# Reshaping a minibinder against a Mesocestoides SCP domain protein

A phenylalanine sat on a short strand of the target, an SCP domain-containing protein from Mesocestoides, with leucines and other aromatic residues nearby. An 82-residue minibinder was modelled against this site. All structures and binding outcomes here were computed, and none came from an experiment.

Target sequence: MQKLISLLSVLWLGSVQCLTTDERDAALQYLTQLRENVQPPASNMMLLNYSVELEQMAERYLSRCLGKYPDPSVDTEFNGTAMMIKTYSPHKPTVLQYLQDVQSNAYLCDSQHLQFAFCQSYRKMLWAQSTEVGCAIHFCGLSGQSNYLVGCLYKPGETVPPQKTYEVGESCRQCPHGYTCYRKQCKQAPTSKESTST

Starting binder: SLDDLPEELVDALREYARHNFGDDVELEEIDDDEYDEDDDENVIYVGENDGEILLAISGDPALSQVLAGDKVTFIRAKKVSQ

The predicted pose of the binder on its target:
Amino acid sequence: MQKLISLLSVLWLGSVQCLTTDERDAALQYLTQLRENVQPPASNMMLLNYSVELEQMAERYLSRCLGKYPDPSVDTEFNGTAMMIKTYSPHKPTVLQYLQDVQSNAYLCDSQHLQFAFCQSYRKMLWAQSTEVGCAIHFCGLSGQSNYLVGCLYKPGETVPPQKTYEVGESCRQCPHGYTCYRKQCKQAPTSKESTST
Amino acid sequence: SLDDLPEELVDALREYARHNFGDDVELEEIDDDEYDEDDDENVIYVGENDGEILLAISGDPALSQVLAGDKVTFIRAKKVSQ
């Protein structure tokens, strides 16, 4: 009995249930292209890297099936991060579809009179300081309902990002010291850790 | 009520509905007693709390905050028949 339960637990932990490599690449390339092509141009846009750690954090949170943003005062592991979330029903979305849905409605986000929740998600996608992203999808269905939660977690991030998410100017002009310019975004040069100097 | 909303807001809601649900949709207010939380496809929620307006659509994480407001208007983007 206990050994069977342990084996089932290992089997569940042994598979990445949320995203394939192709799904991760599609989401990352979309966000990279979006941040590359902002108008007006950004002088300080950081290049995103995909983070399986953030994907796992997102999946764990989505598995609670709350339909709310994480509250960093309660879930302190989310301090200094930003999360975008949406529920889809009855069909399972892709992460790319979710990101595209948010972008397609971004034209509504310039008005101070319109307080659409997806505008916070749009600003999180364009937060210049973010360097990592991870996304997940979780099935939250009950009693014949097919509800899917999809989300992306960014780090660094702000729970409520300001209206201005990047500095306007010539691409890469305000990159941090030691960074290079790649696709109009600030790319960190290889570190001594990456060079295996140990 | 939809009739009580500012014209600028109604225009933005129509543009949103057209963009997301198709060019042949109209906005229709759902009476409170006809609203069915299990049939919330194409519903836009307009919450008002102390003069501040918060908008959510089905699946938004802010929906519970909108529904807890002083006043909620339920608007469906309904497909127009021929």

The binder's first helix lay against the target's Asn105, Tyr107, Leu108, Leu114 and Phe118. Its third strand paired with the target strand bearing Phe116, and its Pro61 met the target's Lys68, Tyr69 and Ile85. Each candidate was built from, and compared with, the baseline: the best design up to that point.

## Ala12Tyr, Leu13Ile, His19Tyr and Asp60Gln

Predicted affinity decreased sharply, and the candidate could not be placed reliably. In the baseline, Ala12 had rested on the target's Leu114, His19 had grazed Ser104, Asn105 and Tyr107, and Asp60 had met Ala117. Leu13 had no lasting partner. The bulky tyrosines may have crowded the helix face.

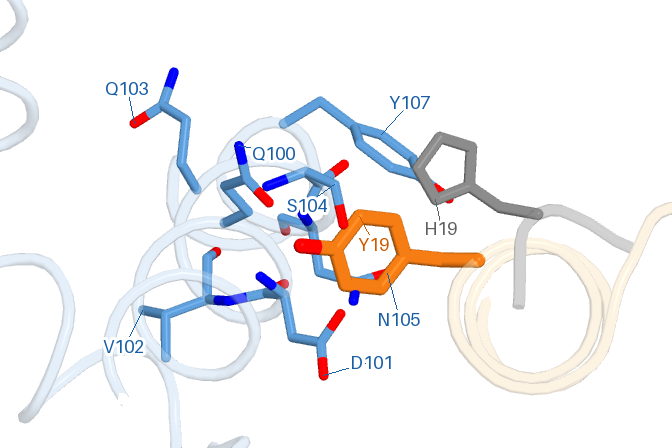
His19Tyr near the target's Ser104, Asn105 and Tyr107, overlaid on the baseline pose, with the old side chain gray, the new one orange and target residues blue. The close-ups each come from a single predicted structure, whose polar contacts are dashed; the description keeps to bonds found in a majority of the models.

## Glu15Val and Asp60Phe

This pair caused a large decrease in predicted affinity and left the binding mode uncertain. Glu15 had leaned on the target's Tyr107, and Asp60 on Ala117. Valine suits helices poorly and phenylalanine needs much more room than aspartate, so either could have contributed.

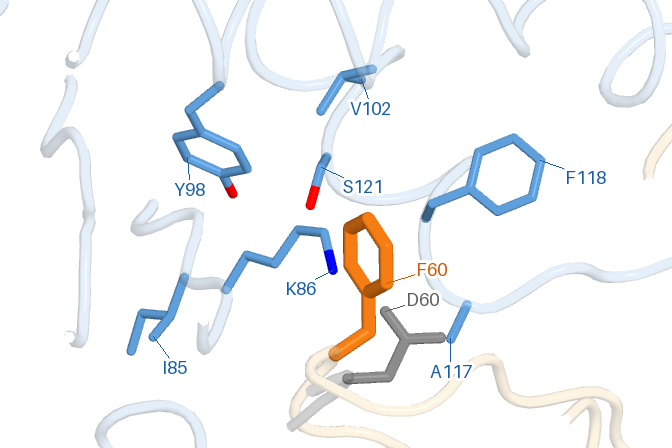
Asp60Phe near the target's Lys86, Ala117 and Phe118.

## Glu15Gln and Glu52Asp

Predicted affinity increased greatly, and this candidate became the baseline. Where Glu15 had simply rested against the target's Tyr107, Gln15 hydrogen-bonded to it through the binder's backbone. Position 52, on the third strand, had no steady partner in either form. Removing a charge beside an aromatic patch plausibly helped, although the changes were not tested separately.

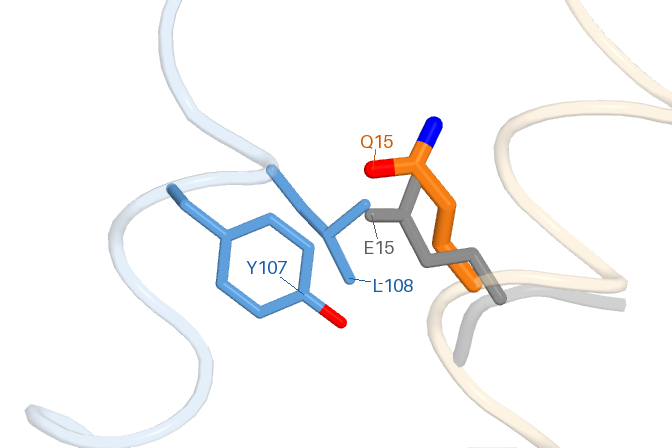
Glu15Gln beside the target's Tyr107 and Leu108.

## His19Asp and Leu54Met

The candidate showed a steep decrease in predicted affinity, with no dependable placement. His19 had bonded to the backbone of the target's Ser104 and lain against Tyr107, while Leu54 had covered Gln115 and Ala117. A short, charged aspartate probably could not stand in for the histidine ring.

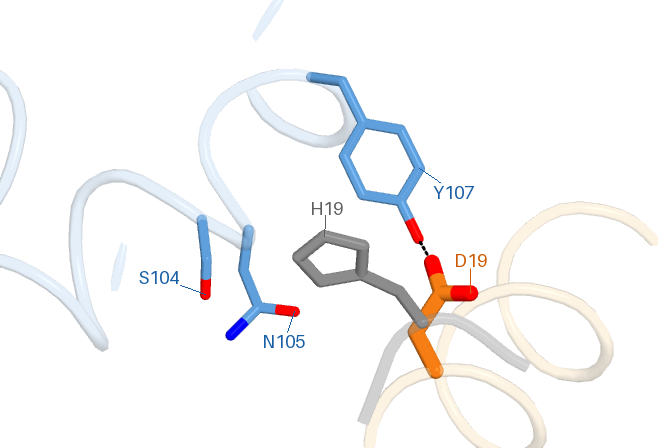
His19Asp beside the target's Ser104, Asn105 and Tyr107.

## Tyr16Met and Leu54Met

Predicted affinity decreased by a wide margin. Tyr16 had spanned the target's Asn105, Leu108, Phe116 and Phe118, whereas Met16 reached only Phe116. Met54 kept Ala117 but lost Gln115. New contacts elsewhere, including some with the target's Tyr69, came alongside the loss of hydrogen bonds from the binder's Gln15, His19 and Asn20. The broad ring may have kept that helix seated.

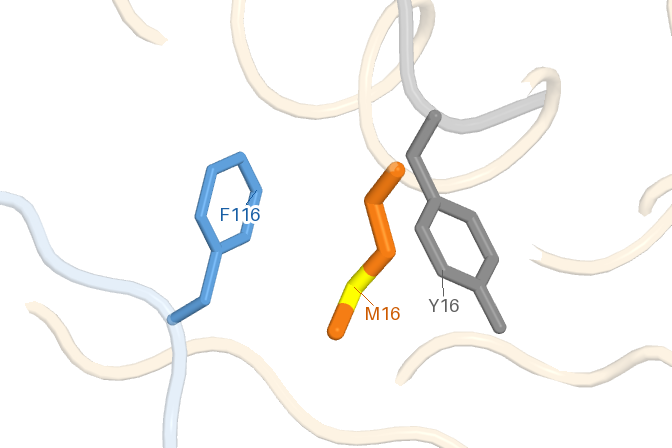
Tyr16Met and the target's Phe116, with the earlier binder overlaid on the new pose.

## Glu41Arg and Leu54Phe

A large decrease in predicted affinity followed. Arg41, in a loop previously clear of the target, only brushed its Ser89 and Pro90. Phe54 retained the target's Gln115 but gave up Ala117, perhaps because a rigid ring fitted the paired strands less well. A new bond from the binder's Ser58 backbone to the target's Lys86 did not compensate.

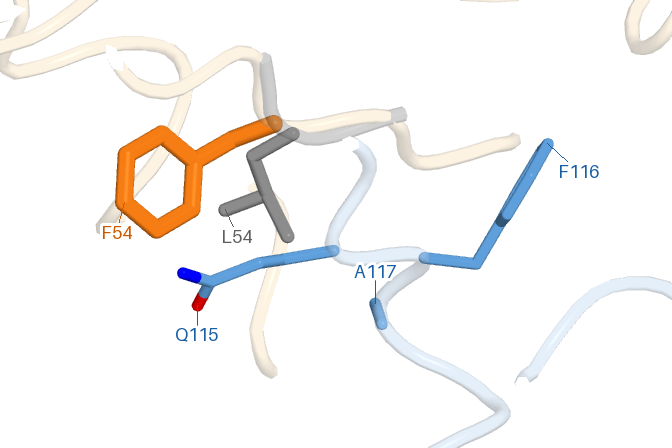
Leu54Phe beside the target's Gln115, Phe116 and Ala117.

## Val10Ile and Leu63Val

Predicted affinity increased, and both changes were carried forward. Neither position, in the first and second helices respectively, touched the target consistently before or after. The binder's Pro61 gained the target's Gly67, while Tyr16 lost Phe116. Altered packing within the binder was a possible cause, but the contacts did not settle it.

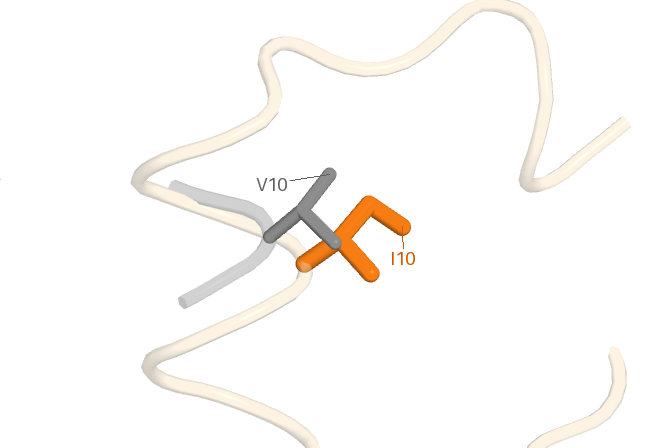
Val10Ile, with no target residue near enough to show.

## Glu8Gln, Tyr16Leu, Leu55Ile and Asp60Tyr

Together these decreased predicted affinity severely, and no trustworthy complex emerged. Glu8 had bonded to the target's Ser111, Tyr16 had covered Asn105, Leu108 and Phe118, and Leu55 had lain on Leu114 and Phe116. Asp60 had been peripheral. Losing the aromatic ring at 16 was one possible cause among several.

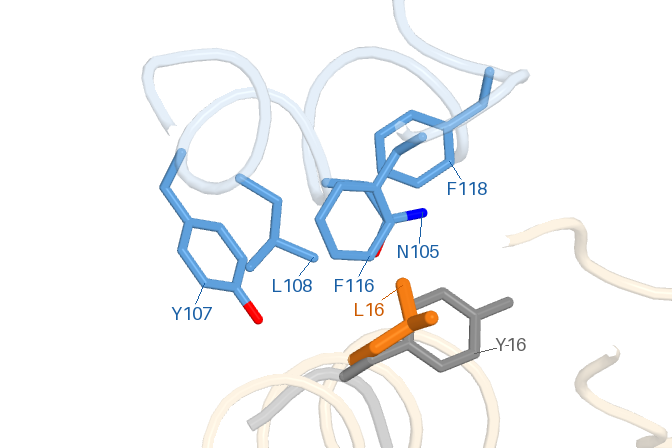
Tyr16Leu among the target's Asn105, Leu108, Phe116 and Phe118.

## Gln15Pro, Asn20His, Leu54Glu and Gly59Leu

Predicted affinity decreased drastically, leaving the pose unresolved. The binder's Gln15, Asn20 and Gly59 had hydrogen-bonded to the target's Tyr107, Asn105 and Thr87 respectively, and Leu54 had rested on Gln115. Proline tends to break helices, and leucine cannot adopt every loop shape open to glycine, so the backbone itself may have suffered.

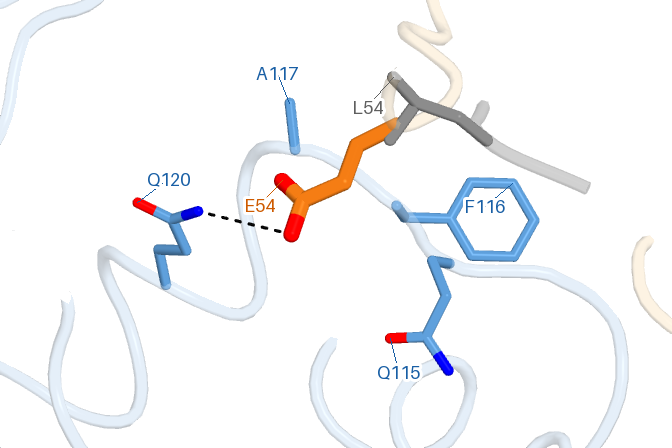
Leu54Glu near the target's Gln115, Ala117 and Gln120.

## Asp38Tyr and Val80Ile

These loop changes decreased predicted affinity. Tyr38 settled against the target's Gln145, which Asp38 had only skimmed, and position 80 stayed out of contact. The added contact offered no explanation for the decline.

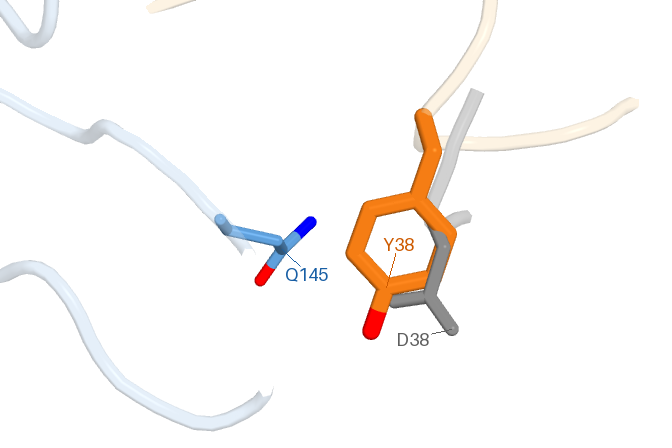
Asp38Tyr beside the target's Gln145.

## Gln15Leu, Asp52Ser, Leu55Phe and Pro61Lys

The decrease in predicted affinity was large, and the binder found no convincing position. Gln15 had engaged the target's Tyr107, Asp52 had grazed His113, and Leu55 had anchored the strand over Leu114 and Phe116. Pro61 had nestled among the target's Gly67, Lys68, Tyr69 and Ile85, where a long lysine might have fitted poorly and been repelled by Lys68.

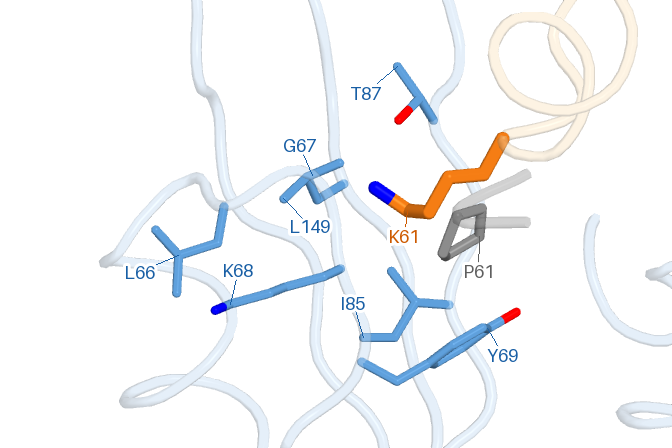
Pro61Lys among the target's Gly67, Lys68, Tyr69 and Ile85.

## His19Lys and Pro61Asp

Predicted affinity decreased strongly. Lys19 kept the bond to the backbone of the target's Ser104 but lost the one to its side chain. Asp61 lost the target's Gly67 and bonded to the Ile85 backbone, while the binder's Asp60 formed a salt bridge with Lys86. Meanwhile, the binder's Glu8 and Gln15 lost their hydrogen bonds, suggesting that the new polar contacts came at the first helix's expense.

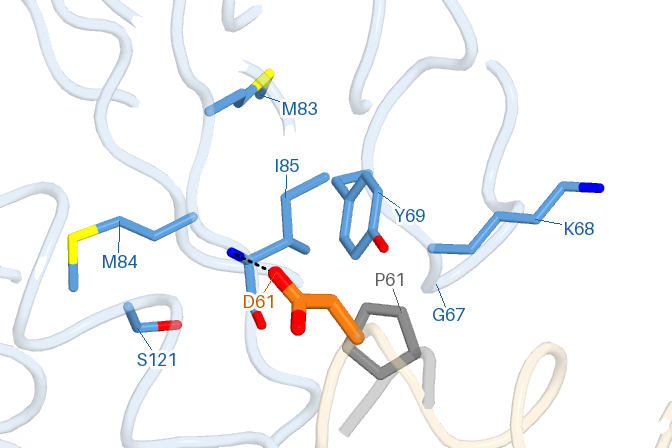
Pro61Asp near the target's Lys68, Tyr69 and Ile85.

## Tyr16Arg and Ala56Gln

Here predicted affinity decreased heavily, and the modelled placement was unreliable. Arginine brought a charge to where Tyr16 had met the target's Asn105, Leu108 and Phe118, probably a poor match for that largely nonpolar patch. Glutamine added bulk to the strand where Ala56 had skimmed the target's Ala117.

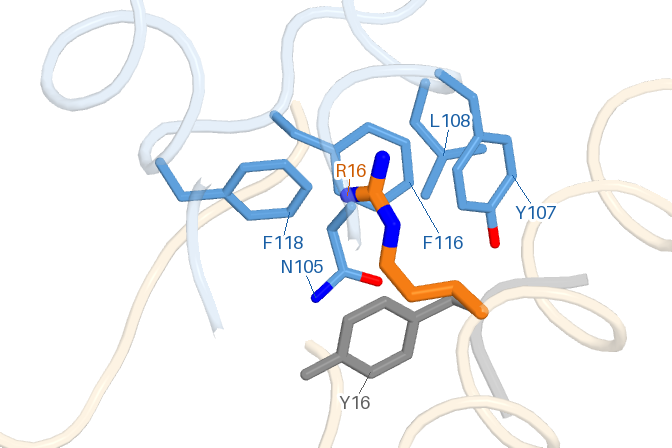
Tyr16Arg near the target's Leu108, Phe116 and Phe118, overlaid on the baseline pose.

## Glu8Gly, Gln15Leu, Leu54Met and Ala62Thr

This combination produced a major decrease in predicted affinity. Gly8 lost the target's Ser111 and Leu114, Leu15 hardly reached Tyr107, and Met54 left Gln115. The binder's Leu55 also lost its backbone bonds to the target's Gln115 and Ala117. New contacts, such as Thr62 against the target's Tyr69, apparently could not make up for the weakened strand pairing.

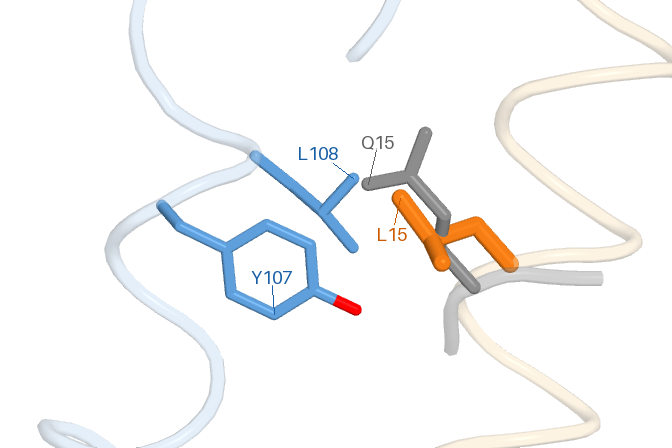
Gln15Leu beside the target's Tyr107 and Leu108.

## Asp52Glu and Ser58Leu

Predicted affinity decreased substantially. Position 52 still only grazed the target's His113, as position 58 did Lys86, so the contacts gave no reason. Leucine may have suited the binder's loop less well than a small, polar serine.

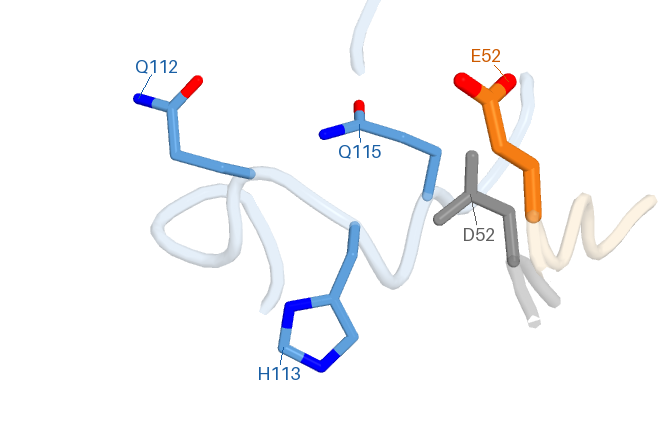
Asp52Glu near the target's Gln112, His113 and Gln115.

## Leu54Ile and Ile57Phe

The result was a decrease in predicted affinity. Ile54 loosened the contact with the target's Gln115. In the following loop, Phe57 pressed against the target's Phe116 and Phe118, where Ile57 had only brushed Lys86 and Phe118. However, the binder's Tyr16 lost Phe118, hinting that the rings competed for the same surface.

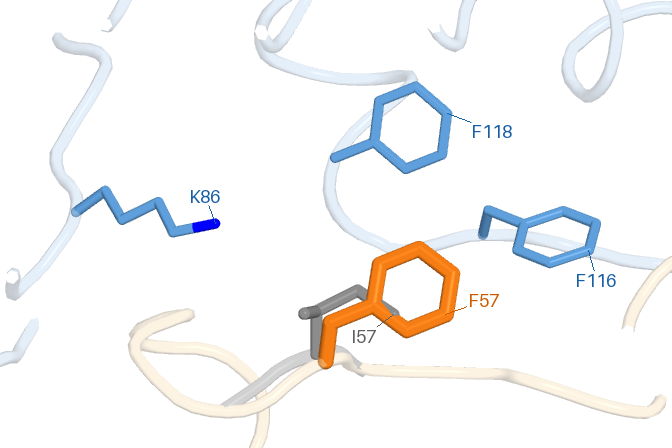
Ile57Phe near the target's Lys86, Phe116 and Phe118.

## Glu29Met, Asp38Tyr, Asp52Glu and Ile57Thr

Predicted affinity increased, making this candidate the baseline. Met29, on the first strand, stayed clear of the target, while Tyr38 and Glu52 remained marginal to its Gln145 and His113. Thr57 lightly touched the target's Phe116 and Phe118. The binder's Gln15 gained Leu108 and Tyr16 regained Phe116, possibly because threonine left the helix more room. Tyr38 and Glu52 had both appeared in weaker candidates, a reminder that a group's outcome does not judge each member.

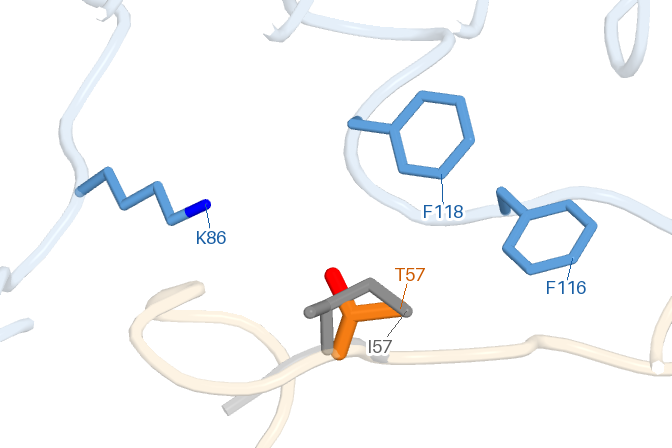
Ile57Thr near the target's Lys86, Phe116 and Phe118.

## Leu55Ile and Ala56Lys

With these strand changes, predicted affinity decreased. Ile55 preserved leucine's contacts and backbone bonds, and Lys56, like alanine, only skimmed the target's Ala117. Although the binder's Leu13 gained the target's Phe116, Tyr16 lost it, Gln15 lost Leu108 and Leu54 lost Ala117. Different side-chain shapes may have shifted the surrounding fit.

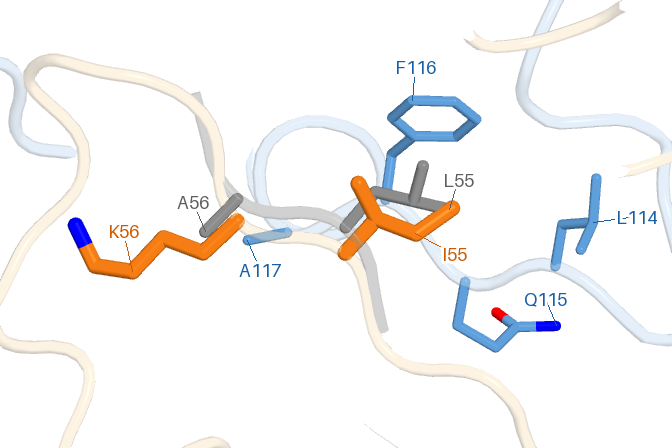
Leu55Ile and Ala56Lys along the target's Leu114, Gln115, Phe116 and Ala117.

## What the predictions favored

The best design carried Val10Ile, Glu15Gln, Glu29Met, Asp38Tyr, Ile57Thr and Leu63Val, with position 52 back at glutamate. Its predicted affinity was far above that of the starting binder, and its interface was modelled with confidence.

Final binder: SLDDLPEELIDALRQYARHNFGDDVELEMIDDDEYDEYDDENVIYVGENDGEILLATSGDPAVSQVLAGDKVTFIRAKKVSQ

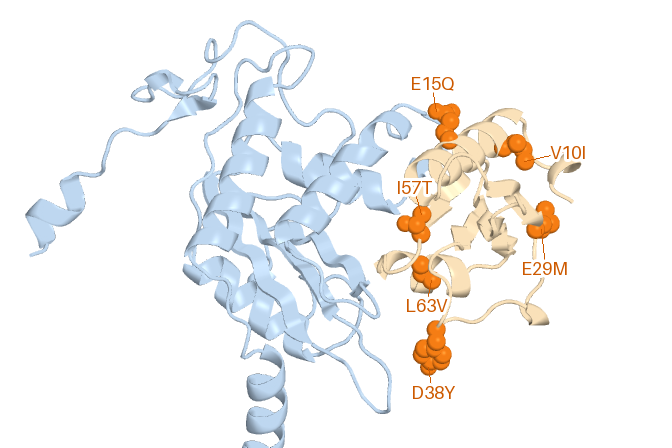
The final complex, with the target pale blue, the binder pale orange and side chains that differ from the start shown as orange spheres.

On the binder's first helix, the predictions favored an aromatic Tyr16 over the target's Leu108, Phe116 and Phe118, and a neutral, polar Gln15 beside Tyr107. Around them, the binder's Glu8, His19 and Asn20 hydrogen-bonded to the target's Ser111, Ser104 and Asn105, while Leu9 covered Leu114.

On the third strand, they favored nonpolar Ile53, Leu54 and Leu55, with the backbone of positions 53 and 55 paired to the target's His113, Gln115 and Ala117. Beyond it, a modest Thr57 accompanied a fuller helix fit, Gly59 bonded to the target's Thr87 backbone, and a compact Pro61 sat against Tyr69 and Ile85.

Every candidate that replaced the binder's Tyr16, His19, Leu54, Leu55, Asp60 or Pro61 had lower predicted affinity, though always with other changes present. The predictions therefore favored keeping those residues, and avoiding added charge or bulk that won a local contact while disturbing the helix or the strand pairing.